# Side-chain changes in a minibinder against glutamyl-tRNA amidotransferase

The binder covered a mostly helical surface of a glutamyl-tRNA amidotransferase from the Patescibacteria group, where leucine, alanine and tyrosine side chains lay among lysines, arginines and glutamates. All structures and effects on binding described here came from computed models of the complex, and none was measured.

Target sequence, possibly a single domain of the protein: MLKETLNKDLIVALKSGDKEKTGTLRLVLSALHNLEIEKRGKTGKDVALTDEDVLDVLKRESRKRKEAIELYQKGGRADLAGKEEAELGIIKNYLPPEMSEEEVKKIIFEVVARVKPVGPSDFGRVMGEVMKVLKGKAEAGLVSKILKEALGRENG

Starting minibinder of 89 residues: DDEDRRRDDDEDRRRVDDEDLRREAERIKREAERKYGRGALQSRGFVRNLLLFAQGRLPRDEEREFVFTQGKFVVEALERLERILRRRR

Folding the sequences together gives this model.
């Protein structure tokens, strides 16, 4: 389903002359093809990708571009960051909306209130409970940052 | 006769600049390995990819994988190689 949508959107982008979207979708589809090859090598069978497989690839391709943007911006290379930002914007259209920082904080607060951690030594336990709720909806780094602040605030 | 000499001189300058570019890229590799250890550069083709990237000749899919795997070494390295490339103009 989702892979079929990506293929259809590639055809639309080609017909409309949207070179940036065309190029980005071709890179995504190439990554999906590579995953198909990898699964065939491990199982010995042709394996159709599930929508979950496709989403995992899209998330990985998104993360690669986020990391490149950060590196280029820290290095003063806005020209290179801009190319990555454009591709990221296209890929994000196929991902579920990211939960806002405020929504993440609300859920973390609710879990902390339920679990009632005593201090920072409970970080791993509370992080596990929070990620049960937020897996796939928020980045672990954002969650970790917010949880550390919450546990530090409780102590002070 | 003078045109033939000019054409030869231009080729020699490009060849020397390419050798200077390669030498600098090799120096960058050795500096990174010295600072972070030989395993820090997981790319067999680090110098090749860096040279192609600096010259705008690295295919887009290879460029992204190179930046993803080696990105912390690449940005500063590009500035050094681009400085050499500017001298050619």
């Amino acid at each position: 389903m989702l892979k079929e949508t990506l293929n259809k959107d590639l055809i639309v982008a080609l017909k409309s002359g949207d070179k940036e979207k065309t190029g980005t979708l071709r890179l995504v589809l190439s990554a999906l093809h590579n995953l198909e090859i990898e699964k065939r090598g491990k199982t010995g069978k042709d394996v159709a990708l599930t929508d979950e497989d496709v989403l995992d690839v899209l998330k990985r391709e998104s993360r690669k571009r986020k990391e490149a943007i950060e590196l280029y911006q820290k290095g003063g290379r806005a020209d290179l960051a801009g190319k990555e930002e454009a591709e990221l914007g296209i890929i994000k259209n196929y991902l579920p909306p990211e939960m806002s920082e405020e929504e993440v904080k609300k859920i973390i607060f609710e879990v902390v209130a339920r679990v009632k951690p005593v201090g920072p030594s409970d970080f791993g336990r509370v992080m596990g409970e929070v990620m049960k709720v937020l897996k796939g909806k928020a980045e672990a780094g954002l969650v970790s940052k917010i949880l550390k602040e919450a546990l530090g605030r409780e102590n002070g | 006769d003078d045109e033939d000499r000019r054409r030869d001189d231009d080729e020699d300058r490009r060849r020397v600049d390419d050798e200077d570019l390669r030498r600098e890229a090799e120096r960058i590799k050795r500096e990174a390995e010295r600072k972070y250890g030989r395993g820090a550069l997981q790319s067999r083709g680090f110098v090749r990819n860096l040279l192609l990237f600096a010259q705008g000749r690295l295919p887009r899919d290879e460029e992204r994988e190179f930046v993803f795997t080696q990105g912390k070494f690449v940005v500063e390295a590009l500035e050094r190689l681009e400085r050499i490339l500017r001298r050619r103009r």

In the starting model, binder helix 3 placed Arg60 and Arg64 near the target's acidic Glu84 and Glu87, Val67 against target Ala68 and Tyr72, and Phe68 against target Arg63 and Lys64. From binder helix 4, Val75 rested on target Leu71, Tyr72 and Gly75, and Glu82 paired with target Arg77.

## L51I

The first variant carried L51I, and its predicted affinity for the target improved, making it the running best. Neither side chain at this helix 2 position kept contact with the target. Elsewhere, binder Phe53 gained contact with target Tyr72 and Leu80, and binder Asp61 with target Leu27. A close approach of like charges between binder Arg60 and target Lys83 disappeared, as did a salt bridge from binder Glu65 to target Lys64. Isoleucine may have acted indirectly, by adjusting how the binder's helices packed.

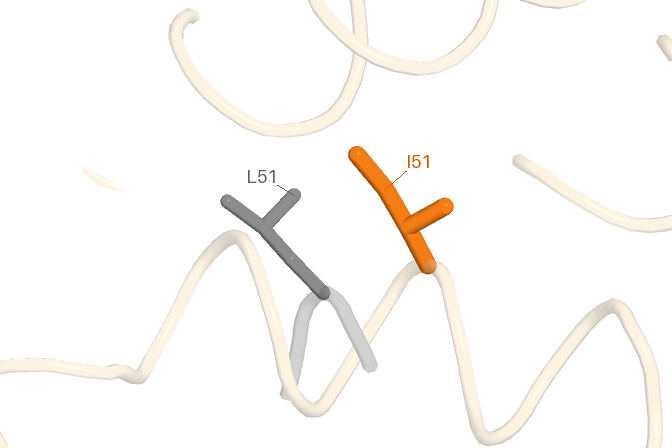
L51I, with the old side chain gray and the new one orange; target residues, blue in other close-ups, were too distant to draw. The close-ups each come from a single predicted structure, whose polar contacts are dashed; the text follows the consensus of the predictions, so the two can differ.

## R60K

Predicted binding after R60K deteriorated sharply. In the running best, Arg60 of helix 3 lay against target Lys83 and formed salt bridges with target Glu84 and Glu87. With lysine, the binder could not be placed reliably. Because the charge was conserved, the reach and hydrogen bonding of arginine's guanidinium group probably mattered.

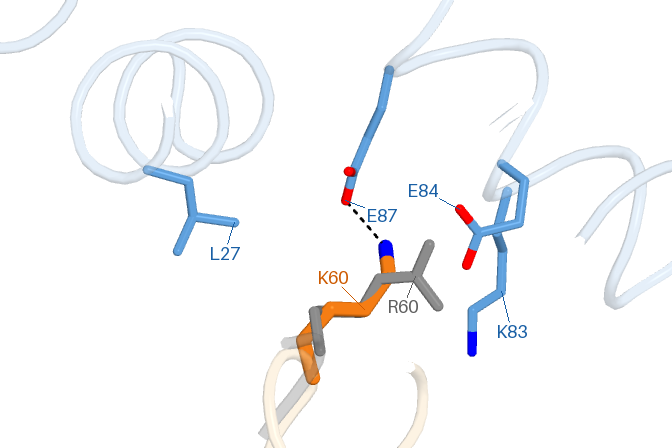
R60K beside target Leu27, Lys83, Glu84 and Glu87.

## L78E

Within binder helix 4, the L78E change greatly decreased predicted affinity. Leu78 had only grazed target Arg77 and Leu80, yet glutamate left the binding mode uncertain. A charge may have been costly in a partly enclosed position, even with an arginine nearby.

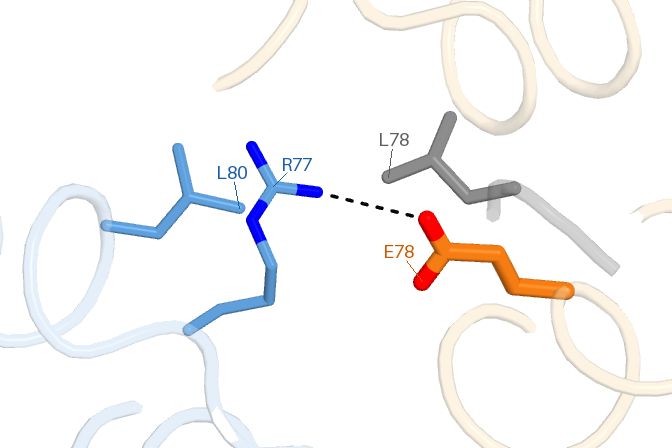
L78E beside target Arg77 and Leu80.

## R60E

With R60E, modelled affinity became far worse, and no dependable complex emerged. The change put a negative charge where binder Arg60 had paired with target Glu84 and Glu87, presumably turning attraction into repulsion.

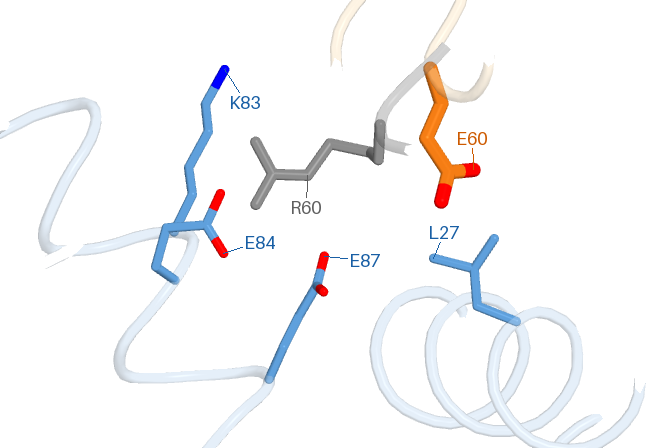
R60E laid onto the earlier design's pose, with target Leu27, Lys83, Glu84 and Glu87.

## R64G

Computed binding after R64G deteriorated severely. Arg64 of binder helix 3 had formed salt bridges with target Glu84 and Glu87, despite lying near the target's positive Arg65. The glycine variant had no well-defined position on the target. Losing those bridges, and perhaps loosening the helix, probably outweighed any relief from repulsion.

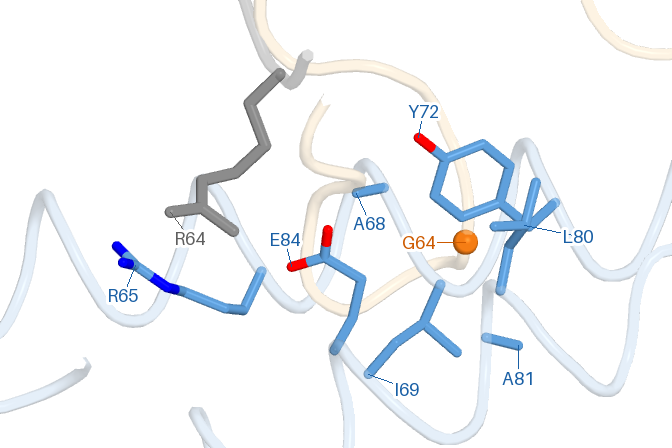
R64G laid onto the earlier design's pose, with target Arg65, Ala68, Ile69, Tyr72, Leu80, Ala81 and Glu84.

## R60G

The R60G change greatly lowered the binder's expected affinity and left its placement unresolved. Glycine offered no side chain to lie along target Lys83 or reach target Glu84 and Glu87. This suggested that losing arginine was damaging even without an opposing charge in its place.

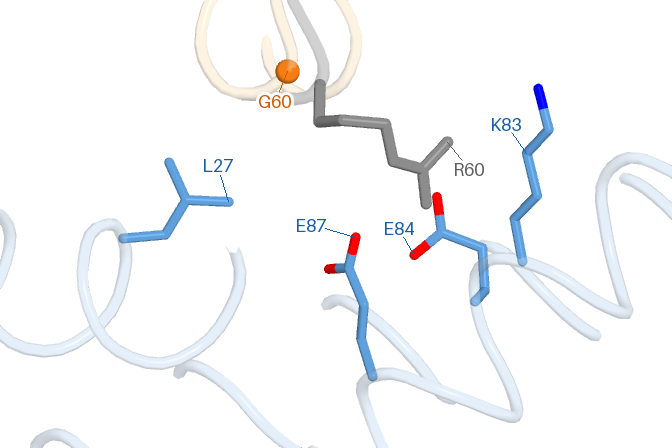
R60G laid onto the earlier design's pose, with target Leu27, Lys83, Glu84 and Glu87.

## L78I

For L78I, predicted affinity worsened, though less than for L78E. Binder Leu78 had brushed target Arg77 and Leu80, whereas isoleucine brushed only Arg77. Such faint contacts explained little, but the two variants together suggested that both leucine's nonpolar character and its shape mattered.

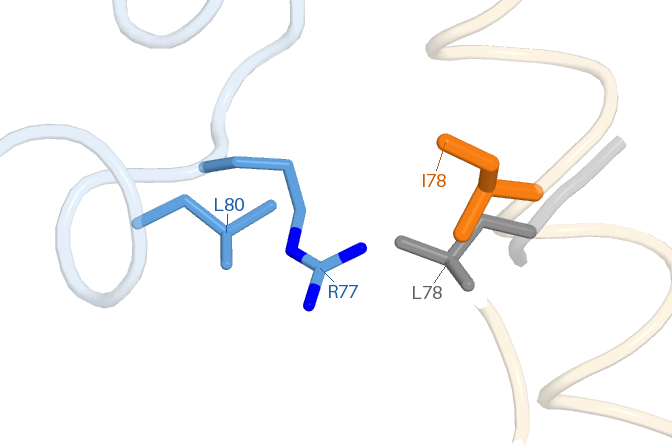
L78I beside target Arg77 and Leu80.

## R60K and V75F

Modelled binding after R60K with V75F deteriorated steeply, and the complex was poorly defined. Binder Arg60 had bridged target Glu84 and Glu87, while binder Val75 had rested on target Tyr72. R60K alone had already caused a large loss, so the effect of phenylalanine could not be judged.

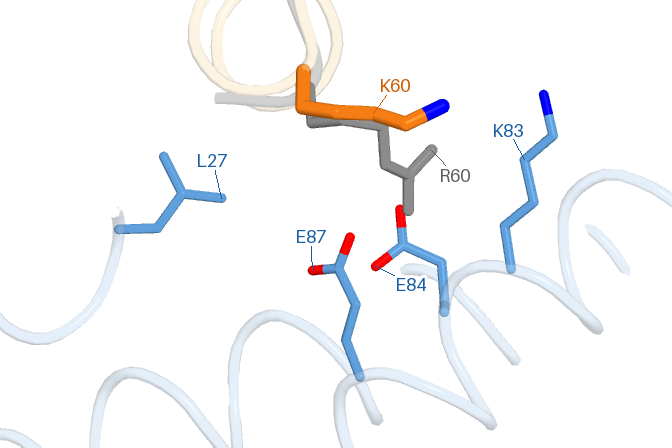
R60K from the double variant, laid onto the earlier design's pose, with target Leu27, Lys83, Glu84 and Glu87.

## E82R

Within binder helix 4, the E82R change strongly decreased predicted affinity. Glu82 had formed a salt bridge with Arg77 in a target loop, and the variant yielded no trustworthy bound arrangement. Setting positive charges opposite each other probably removed an anchor at this side of the interface.

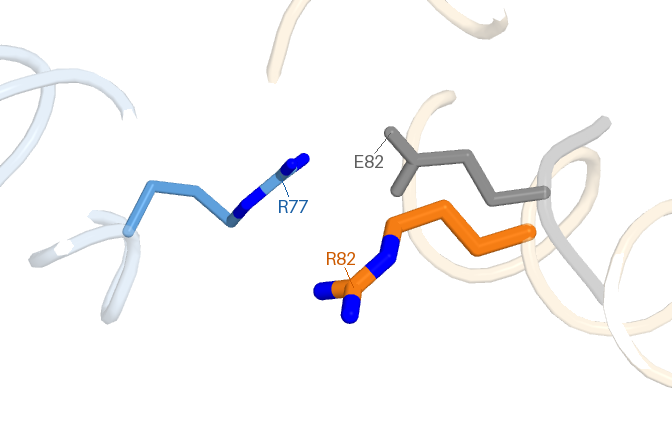
E82R laid onto the earlier design's pose, with target Arg77.

## V67L

With V67L, computed affinity fell far below that of the running best. Val67 of binder helix 3 had sat against target Leu71 and Tyr72, but the leucine model was too uncertain to assign contacts. Leucine is also hydrophobic but is longer and branches farther from the backbone, so a mismatch in shape seemed likely.

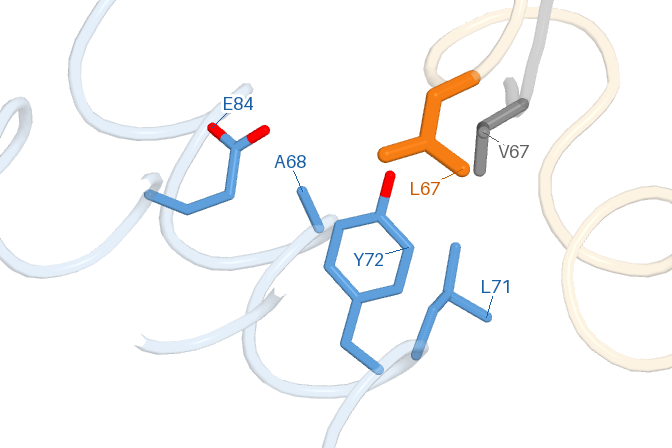
V67L beside target Ala68, Leu71, Tyr72 and Glu84.

## I51D

Expected binding after I51D deteriorated greatly. Binder Ile51 had made no persistent contact with the target, yet aspartate left the binder without a settled orientation. The contacts did not explain this, although a charge within the binder's own packing could have disturbed its fold.

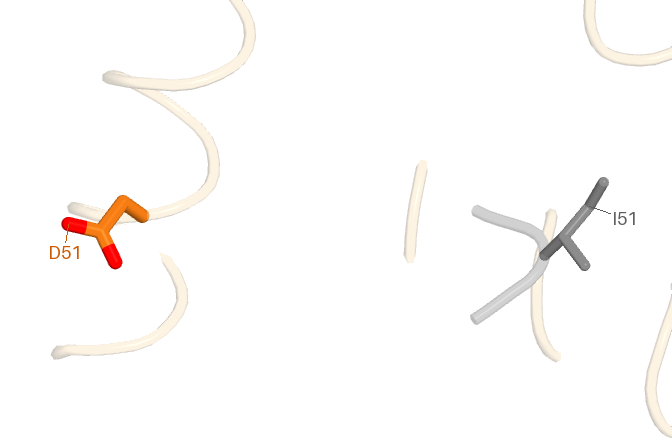
I51D laid onto the earlier design's pose, with no target residue near enough to draw.

## V67W and K72F

Together, V67W and K72F sharply decreased predicted affinity. Binder Val67 had fitted against target Leu71 and Tyr72, and Lys72 of binder helix 4 had lightly touched that same leucine. No reliable interface was obtained with the aromatic replacements. Tryptophan may have been too bulky, in keeping with V67L, but neither change was tested alone.

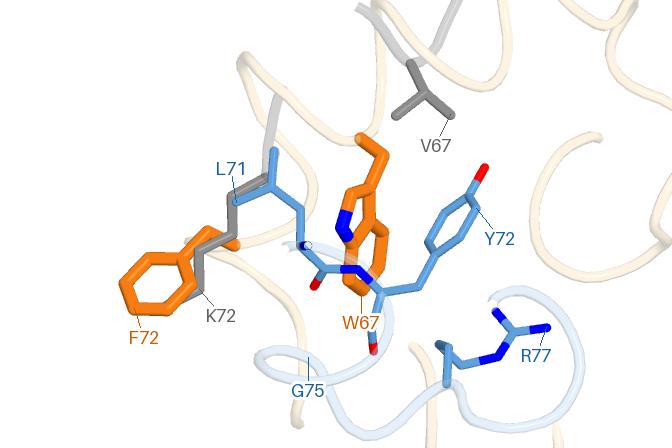
V67W and K72F beside target Leu71, Tyr72, Gly75 and Arg77.

## G71K

For G71K, modelled affinity was much worse. Binder Gly71, in the loop between helices 3 and 4, had skimmed target Leu71, and the lysine variant could not be positioned with any certainty. The turn may have required glycine's backbone freedom, or lacked room for a long, charged side chain.

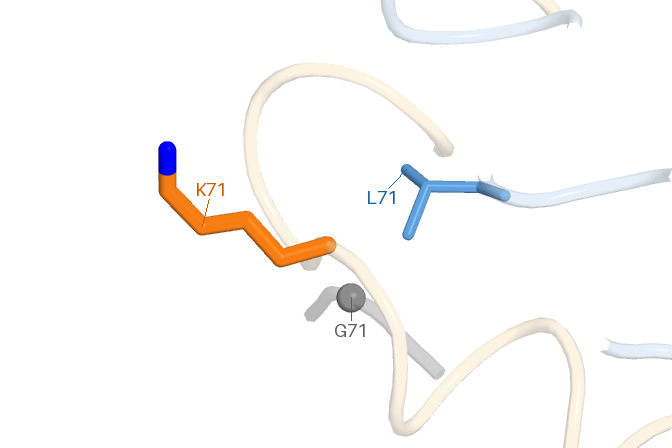
G71K beside target Leu71.

## V67I and V75L

Predicted binding after V67I with V75L improved, and both changes joined L51I in the running best. Binder Ile67 kept valine's contacts with target Leu71 and Tyr72, and binder Leu75 kept the contact with target Tyr72. With the partners unchanged, slightly larger side chains may have filled the space around the tyrosine more closely. Unlike leucine at binder position 67, isoleucine retained valine's branching next to the backbone, which might explain why it was accommodated. Neither change could be credited separately.

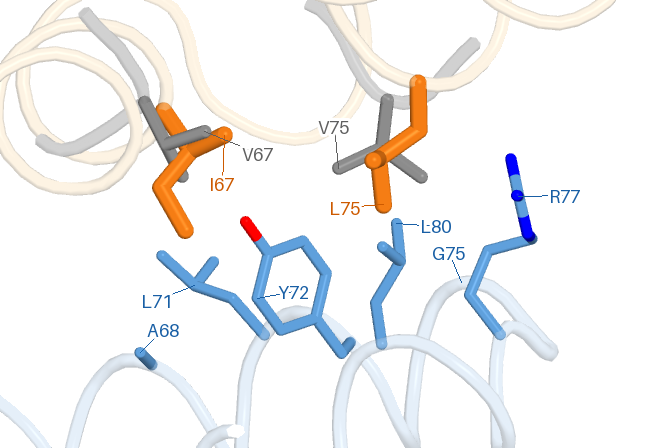
V67I and V75L beside target Ala68, Leu71, Tyr72, Gly75, Arg77 and Leu80.

## K72L

Within the binder, the K72L change increased predicted affinity and was carried into the running best. In the preceding design, binder Lys72 had no lasting contact with the target, whereas leucine settled against target Leu71 and Lys74. It probably extended the nonpolar interface, and may also have helped by removing a positive charge near the target's lysine.

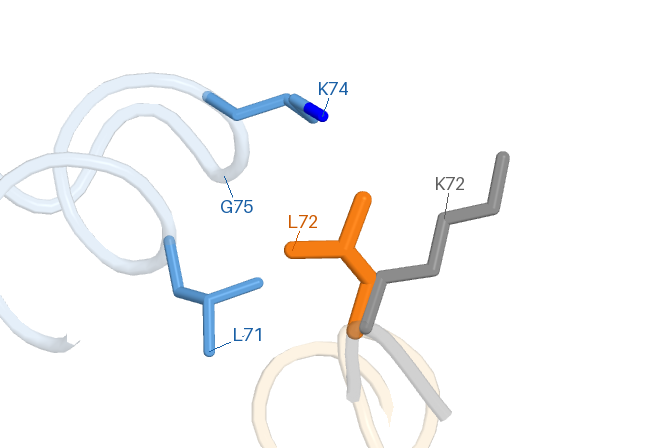
K72L beside target Leu71, Lys74 and Gly75.

## F53W and D61F

With F53W and D61F, computed affinity worsened, and the running best was retained. Phe53 of binder helix 2 had contacted target Tyr72 and Leu80, but tryptophan kept only the tyrosine. Asp61 of binder helix 3 had rested on target Leu27, which phenylalanine scarcely reached. The larger side chains apparently fitted less well, although their separate effects remained unknown.

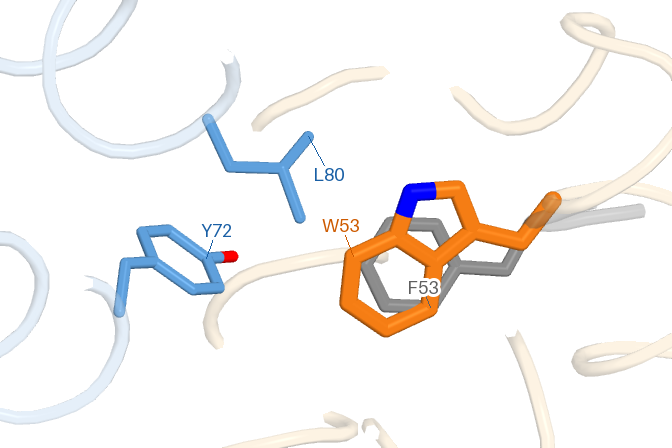
F53W beside target Tyr72 and Leu80.

## The design with L51I, V67I, K72L and V75L

The best design overall combined L51I, V67I, K72L and V75L. Its predicted binding was far better than that of the starting design, and its interface was modelled with confidence.

Final sequence: DDEDRRRDDDEDRRRVDDEDLRREAERIKREAERKYGRGALQSRGFVRNLILFAQGRLPRDEEREFIFTQGLFVLEALERLERILRRRR

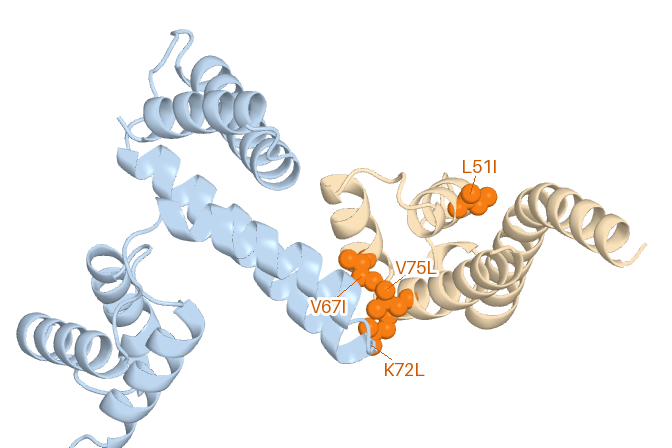
The whole final complex, with the target pale blue, the binder pale orange and the side chains that differ from the start as orange spheres.

## What the predictions favored on this surface

The predictions favored a closely fitted hydrophobic center flanked by salt bridges. On one side, the target's Glu84 and Glu87 were best served by binder Arg60 and Arg64, and even lysine did not substitute at position 60. On the other, target Arg77 favored the acidic binder Glu82 over arginine.

Between these anchors, the patch around target Leu71 and Tyr72 favored medium-sized aliphatic side chains on the binder: Ile67 and Leu75, tested as a pair, and Leu72. Binder Phe53 and Phe68 completed this packing, although Phe68 was never varied. Binder positions with little or no target contact also mattered, with isoleucine preferred at 51, glycine at 71 and leucine at 78.

The models disfavored removing or reversing the binder's anchoring charges, introducing charge at positions 51, 71 or 78, and placing leucine at 67 or isoleucine at 78. Every variant with a new aromatic side chain also fared worse, though each carried a second change. On this surface, predicted gains came from modest adjustments to nonpolar packing that preserved the salt bridges of binder Arg60, Arg64 and Glu82.